A helical minibinder against a Streptomyces STAS domain protein

The target is a STAS domain-containing protein from Streptomyces, and the sequence used here may represent a single domain of it. The site is a largely helical surface on which small and hydrophobic side chains lie among threonines, aromatic rings and an arginine.

Target sequence: MSLSQPTPRDDANAHAEVVGGDDPSRLREPSETAVPSRLSVRREDGGRLPPRLVLHFAGDLDVDTAFALRENLTVLAAHATGGVLVLNLSGITFCDTAGLYTLLAIRQTLPVAGVDVSLTQASAVLRAAADRAGLTGQLAFRDVS

Starting binder sequence: EEELEEAVERVARLVLEAAARADDEEFERAAVFFYQFMRELHRDLLRLIERRRREERRRRRRR

Here is the predicted structure of the unmutated complex.
Amino acid sequence: MSLSQPTPRDDANAHAEVVGGDDPSRLREPSETAVPSRLSVRREDGGRLPPRLVLHFAGDLDVDTAFALRENLTVLAAHATGGVLVLNLSGITFCDTAGLYTLLAIRQTLPVAGVDVSLTQASAVLRAAADRAGLTGQLAFRDVS
Amino acid sequence: EEELEEAVERVARLVLEAAARADDEEFERAAVFFYQFMRELHRDLLRLIERRRREERRRRRRR
């Protein structure tokens, strides 16, 4: 309560930090300090025919992390051609307009290269951002991984 | 190829429609990012498509 938090600099979601701060296992200790990788991607192979690759995302999806994601994603997509690339978005805690355009571009262009894309388990933060931009139908989030 | 170019243009139209709902500053940053991002993605996907076509031709010929 002694901290005054002006929301314009920290985004409009400064109020949401209060709600998430009660659980000890969900402490966001590095909120003030910049961590080297603000978006983490964990690979999980599906072991199926056709190929199925699951990528678990956590953290911030913005202009900076989207460029890094593009490079990693296209390398990984080359291994999933003829199959499905599943993006699990449950760990996304921040997504701006650049992040939304990134997901849209992936969903619309990778199938042309032979990689089907499924966007699953979008976090509430991500779904709210997509709804505000009017992209919810185009992104077609799925609830099940 | 032409299918990829059509997909890239479709994304551009969807982005412009979404940008009509954004304020001016958010739109400008997103547009610069989107232009650069799409150029790089388009280039990478063209390379991927060409590589698969070459592999398919080699399989049919001798290998």

The binder lays two helices across this surface. On the first, Val11, Leu14, Val15 and Ala18 cover a patch that includes the target's Tyr101, Leu104, Ala105 and Leu135. The second runs from target Thr97 past Phe67 and Arg70 to Ala78 and Ala113, with a salt bridge between binder Asp44 and target Arg70 along the way. All structures and effects on binding described here come from computed models of the complex, not from measurement. Each design is compared with its parent, the best design up to that point.

The first design combines A18L in the first helix with F37I in the second, and predicted binding is reduced. In the parent, Ala18 meets target Leu135, while Phe37 lies against target Phe67, Arg70 and Thr102. The variant cannot be placed reliably, so crowding at one position and loss of a flat ring at the other are only possible explanations.

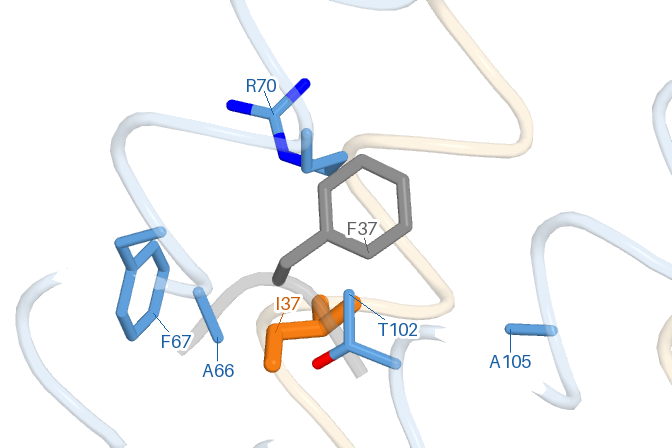
F37I beside target Phe67, Arg70 and Thr102, with the old side chain in gray, the new one in orange and target residues in blue. Throughout, dashed lines are the polar contacts of just the one model drawn; the description keeps to bonds found in a majority of the models.

With V11S and L41I, the binder comes out far behind in the prediction. Its Val11 normally rests on target Leu104, Ala105 and Gln108, and its Leu41 on target Arg70. No dependable complex emerges, but a small polar serine would plausibly cover the first patch poorly, and the branching of isoleucine may add a penalty of its own.

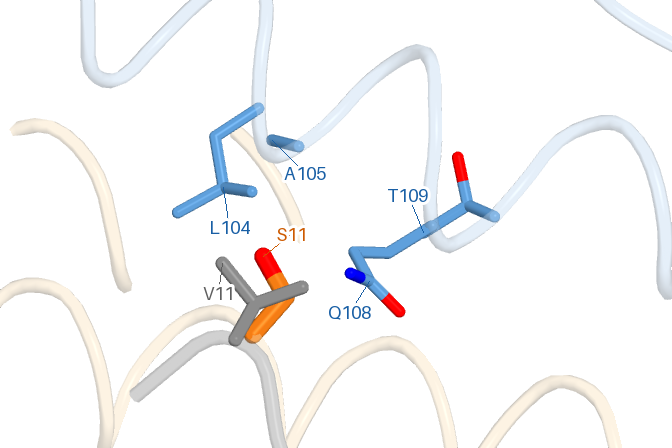
V11S with target Leu104, Ala105, Gln108 and Thr109.

The pair V15S and F34N underperforms in silico. Both original side chains, one from each binder helix, contact target Tyr101. Making them polar probably strips the ring of its hydrophobic partners, although the resulting model is too uncertain to show this.

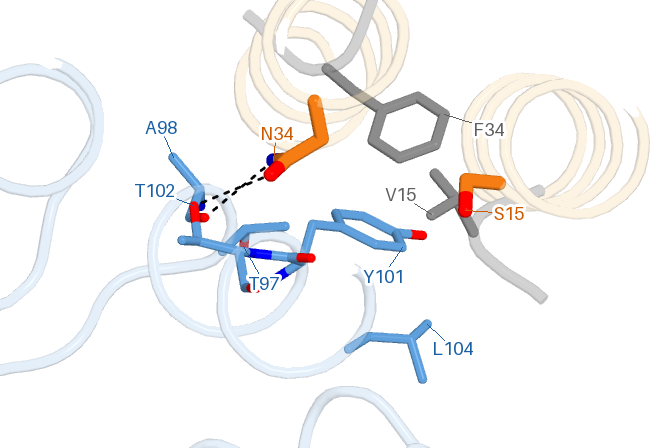
V15S and F34N around target Tyr101 and its neighbours.

F37L together with L41Y reduces predicted binding. The parent's Phe37 and Leu41 both lie against target Arg70, whose hydrocarbon stem and flat guanidinium group offer a surface for nonpolar contact. The changes in effect move an aromatic ring one turn along the helix, and the binder no longer has a well-defined position. Either change could be responsible.

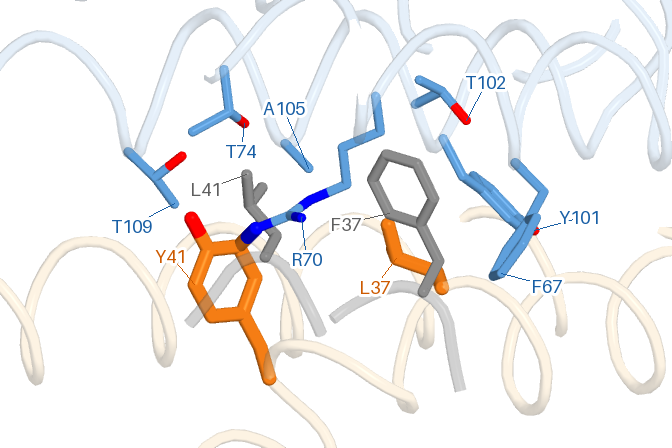
F37L and L41Y near target Phe67, Arg70, Thr74 and Ala105.

A31D, in the second helix, leaves predicted binding essentially unchanged. Neither alanine nor aspartate makes lasting contact with the target, which probably explains why a charge is tolerated. Binder Phe33 loses its contact with target Ala66 at no evident cost, and the starting design remains the parent.

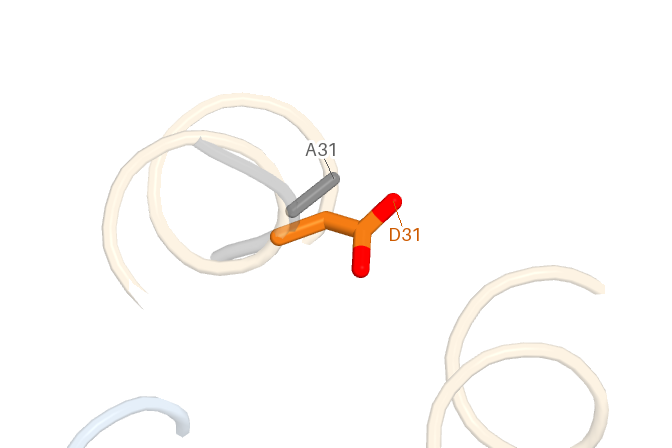
A31D, with no target residue close enough to be drawn.

A design carrying L4Y and A18I comes out behind in the prediction. These positions lie toward opposite ends of the first helix, against target Val112 and Leu135 respectively, and the new contacts cannot be assigned. As with A18L, a larger residue at position 18 accompanies a loss. Space may be tight there, but neither design tests that change alone.

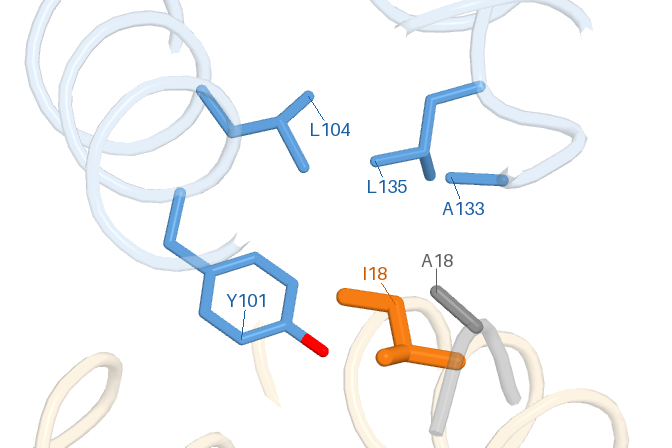
A18I among target Tyr101, Leu104, Ala133 and Leu135.

Predicted binding is reduced by F33D with L48N. Binder Phe33 occupies a nonpolar patch formed by target Val63, Ala66, Phe67 and Ala98, and binder Leu48 meets target Ala78. The variant yields no trustworthy structure. Burying a carboxylate without a compensating partner is generally costly, however, and asparagine is a poor substitute for leucine against a methyl group.

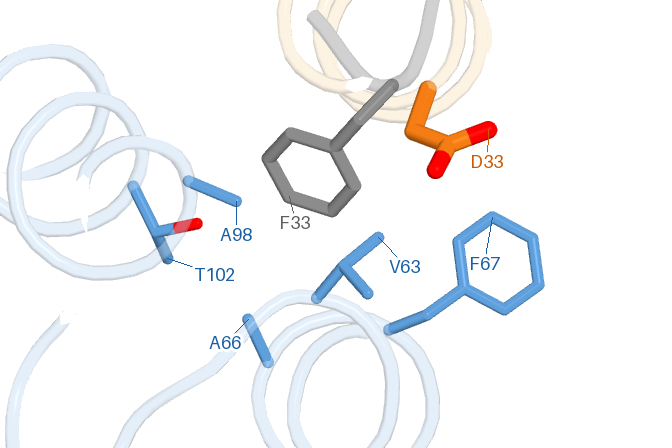
F33D facing target Val63, Ala66, Phe67 and Ala98.

V11I with E26L underperforms in silico by a wide margin. In the parent, Val11 fits against the target helix around Ala105, and Glu26 forms a hydrogen bond to target Thr97. A leucine side chain cannot make that bond, and isoleucine may overfill the space that valine occupies. Both remain inferences, since the changes come together and the binder's placement is unresolved.

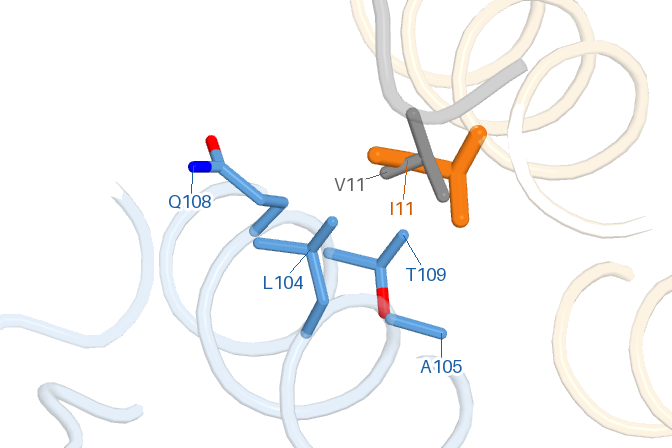
V11I against target Leu104, Ala105, Gln108 and Thr109.

The single change M38Y reduces predicted binding. Met38, in the binder's second helix, contacts target Ala105, whereas the tyrosine variant has no clear docking arrangement. A flexible methionine can probably adapt to a gap that cannot take a broad, rigid ring.

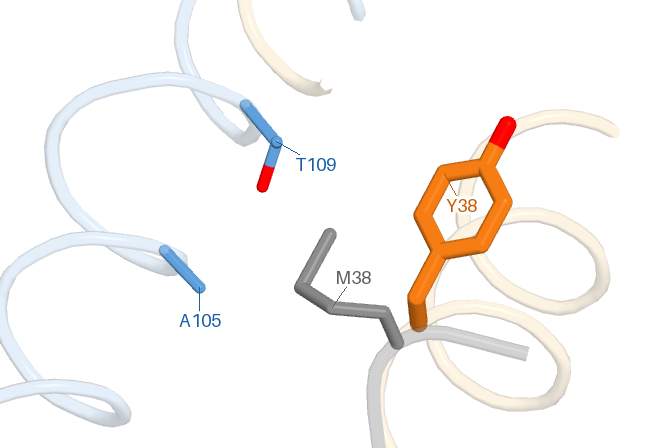
M38Y near target Ala105 and Thr109.

Q36I and F37W together come out about level with the parent in the prediction. Binder Ile36 keeps the glutamine's contact with target Phe67. Trp37 retains the phenylalanine's partners, reaches target Ala66 and Ala105, and forms a hydrogen bond to the Ala66 backbone. The added contacts bring no net advantage in this pairing, and neither change is kept.

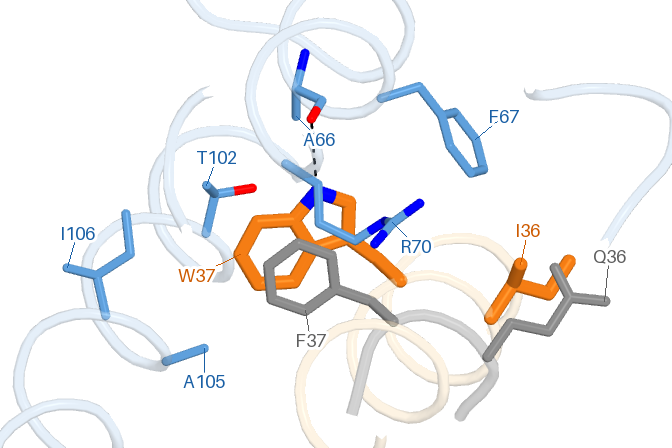
Q36I and F37W with target Ala66, Phe67, Arg70, Thr102 and Ala105.

With F27A and I49V, both in the second helix, predicted binding is improved. Binder Phe27 has no consistent target partner, and the alanine only grazes target Tyr101. Val49 meets target Ala113 just as isoleucine does, while binder Phe33 loses contact with target Ala66. These contacts do not explain the gain, and neither change can be credited alone. Both pass into the new parent.

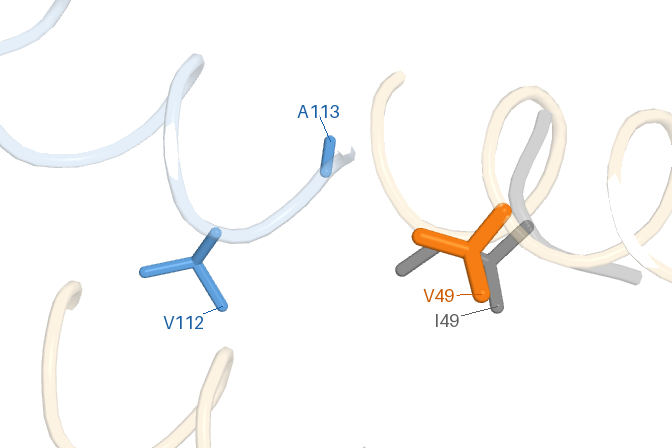
I49V beside target Val112 and Ala113.

L45P sharply reduces predicted binding. Binder Leu45 lies against target Thr109 and Leu110, and the proline variant gives no credible complex. Proline lacks the backbone amide hydrogen that a helix uses for hydrogen bonding, so it probably distorts the second helix as well as removing a hydrophobic contact.

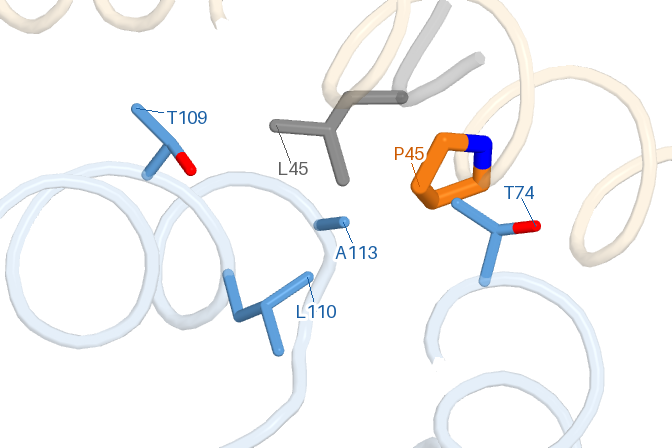
L45P with target Thr74, Thr109, Leu110 and Ala113.

The combination of V15Y and L41T comes out far behind in the prediction. The parent's Val15 touches target Tyr101 and its Leu41 touches target Arg70, but where the replacements sit is uncertain. A tyrosine may collide with the target's ring, while threonine offers less nonpolar surface than leucine and favors a helix less.

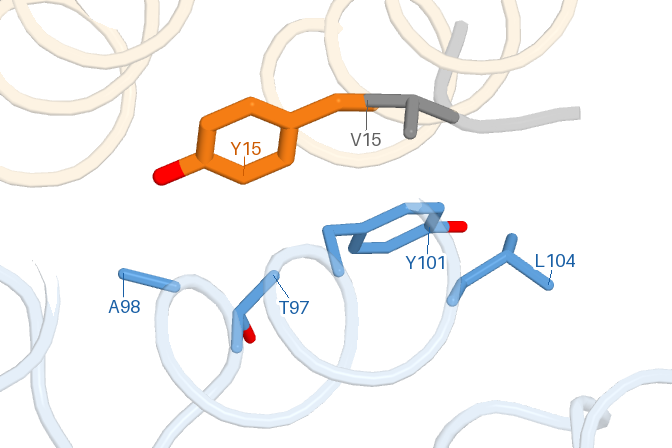
V15Y near target Thr97, Ala98, Tyr101 and Leu104.

E3R, in the loop at the binder's amino terminus, strongly outperforms the parent in silico. Arginine, like the glutamate before it, only brushes target Val112, and the contact differences lie elsewhere. Target Val112 exchanges binder Leu4 for Ala7. Hydrogen bonding is gained between binder Arg10 and target Gln108 and between binder Glu26 and target Thr97, pairings also seen in the starting design. Reversing a charge in this acidic stretch may subtly reseat the binder. E3R is carried forward.

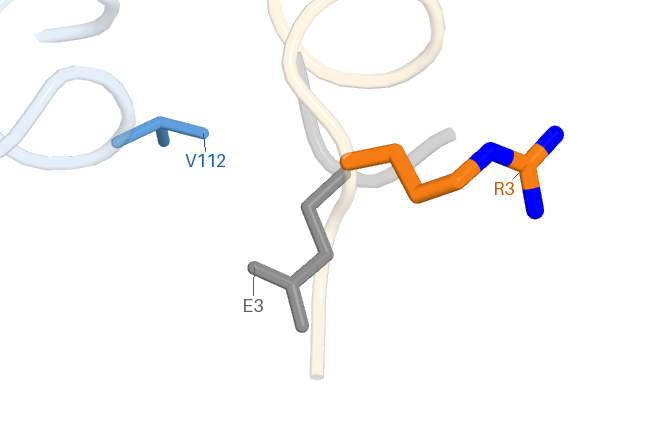
E3R next to target Val112.

Adding E2G and A19R reduces predicted binding. Glycine gives up a marginal contact with target Val112, and position 19 stays at the fringe of target Tyr101. Farther away, binder Ala7 parts from target Val112, binder Phe37 parts from target Phe67, and binder Arg52 loses a hydrogen bond to the backbone of target Ala113. Peripheral changes again appear to affect how the whole interface sits.

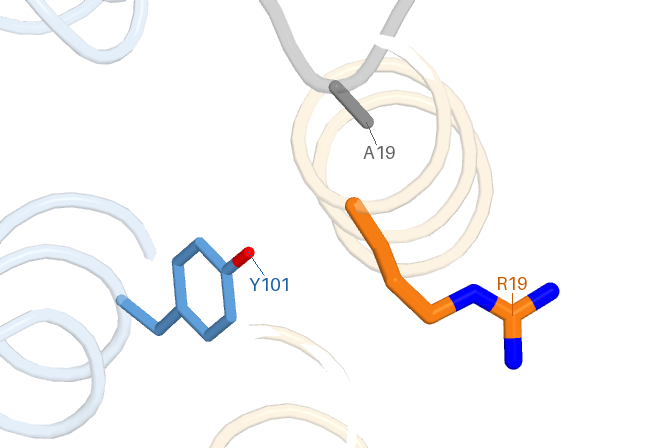
A19R beside target Tyr101.

The design with F33W and L41F comes out ahead in the prediction. In this parent Phe33 contacts only target Val63, whereas Trp33 also covers Ala66, Phe67 and Ala98. Binder Phe41 keeps the leucine's contacts with target Arg70 and Ala105 and adds Leu73, Thr74 and Ile106. Binder Arg51 now reaches target Ala78, though binder Gln36, Phe37 and Leu45 lose target Phe67, Ala66 and Thr109 respectively. The larger rings seem to fill these mostly nonpolar surfaces more completely, and both join the parent.

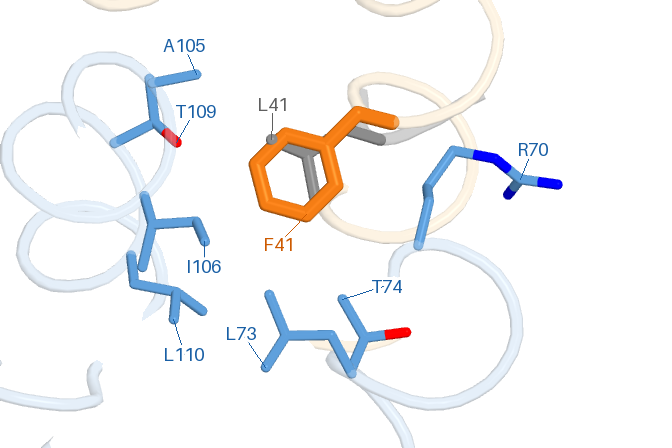
L41F among target Arg70, Leu73, Thr74, Ala105 and Ile106.

R52A makes no appreciable difference to predicted binding. Late in the binder's second helix, Arg52 lies along target Thr81, Ala113 and Gly114, while alanine scarcely reaches Thr81. These contacts at the rim apparently contribute little, and the parent stays as it is.

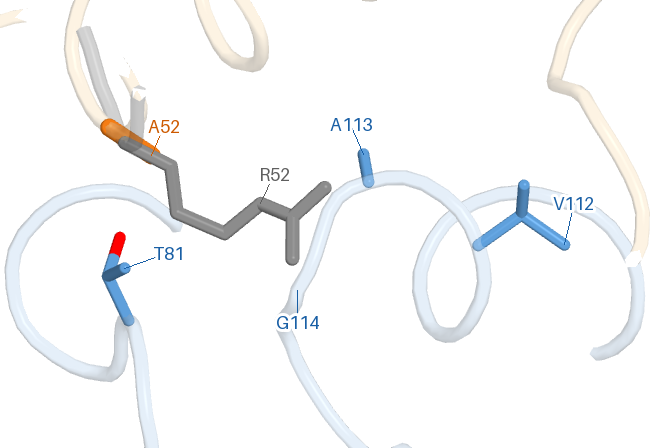
R52A with target Thr81, Ala113 and Gly114.

Under F41L and R52Q, predicted binding is about unchanged. Binder Leu41 retains only target Arg70, Gln52 retains only target Thr81, and binder Arg51 leaves target Ala78. That the ring at position 41 can be given up suggests that Trp33 may matter more to the earlier gain, although the accompanying R52Q prevents a clean test. The parent keeps Phe41 and Arg52.

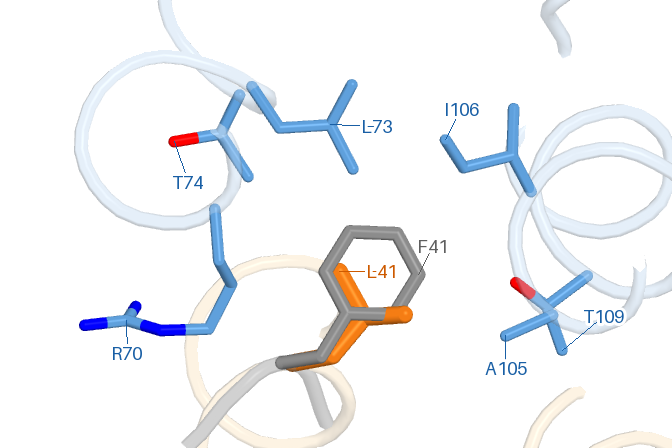
F41L among target Arg70, Leu73, Thr74, Ala105 and Ile106.

F37Y with L48Y underperforms in silico. Binder Tyr37 keeps the phenylalanine's partners and adds target Ala66, with a hydrogen bond to its backbone. Binder Tyr48 extends from target Ala78 to Ala113 and Val115 and bonds to Thr81. Binder Met38 and Phe41 gain target Ala105 and Leu110 respectively, while binder Arg51 loses target Ala78. The contacts do not account for the decline, though the new hydrogen bonds may fail to repay the cost of removing water from the hydroxyl groups.

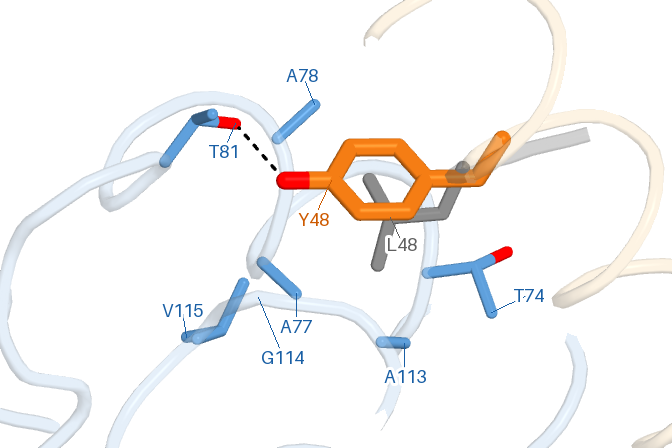
L48Y with target Ala78, Thr81, Ala113 and Val115.

The best design overall carries E3R, F27A, F33W, L41F and I49V. It comes out far ahead of the starting binder in the prediction, and its interface is modelled with confidence.

Final binder sequence: EERLEEAVERVARLVLEAAARADDEEAERAAVWFYQFMREFHRDLLRLVERRRREERRRRRRR

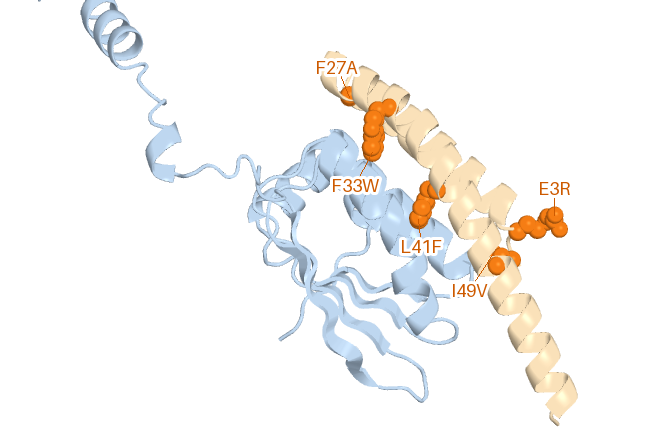
The whole final complex, with the target in pale blue, the binder in pale orange and the side chains that differ from the start as orange spheres.

Against this target, the predictions favor a continuous hydrophobic face on two intact helices. The first helix uses compact aliphatic side chains, Val11, Leu14, Val15 and Ala18, over target Tyr101, Leu104, Ala105 and Leu135. The second supplies aromatic rings: Trp33 on the patch around target Val63 and Phe67, Phe34 against target Tyr101, and Phe37 between target Phe67, Arg70 and Thr102. Binder position 41 accepts phenylalanine or leucine, and Leu45, Leu48 and Val49 continue the face over target Leu110, Ala78 and Ala113.

Polar contacts border this core in the favored model. Binder Arg10 bonds to target Gln108, binder Arg21 to the backbone of target Ala133 and Gly134, and binder Glu26 to target Thr97, while binder Asp44 pairs with target Arg70. Arginine is strongly preferred to glutamate at binder position 3 despite little direct contact, Ala27 and Val49 are favored as a pair, and positions 31 and 52 tolerate the substitutions tried.

The predictions argue against proline at binder position 45 and tyrosine at 38. With less certainty, because the evidence comes from paired changes, they also disfavor polar residues in the hydrophobic face, added bulk at positions 11, 15 and 18, and aliphatic replacements for Phe37. A larger side chain that makes more contacts is not, for that reason alone, predicted to bind better.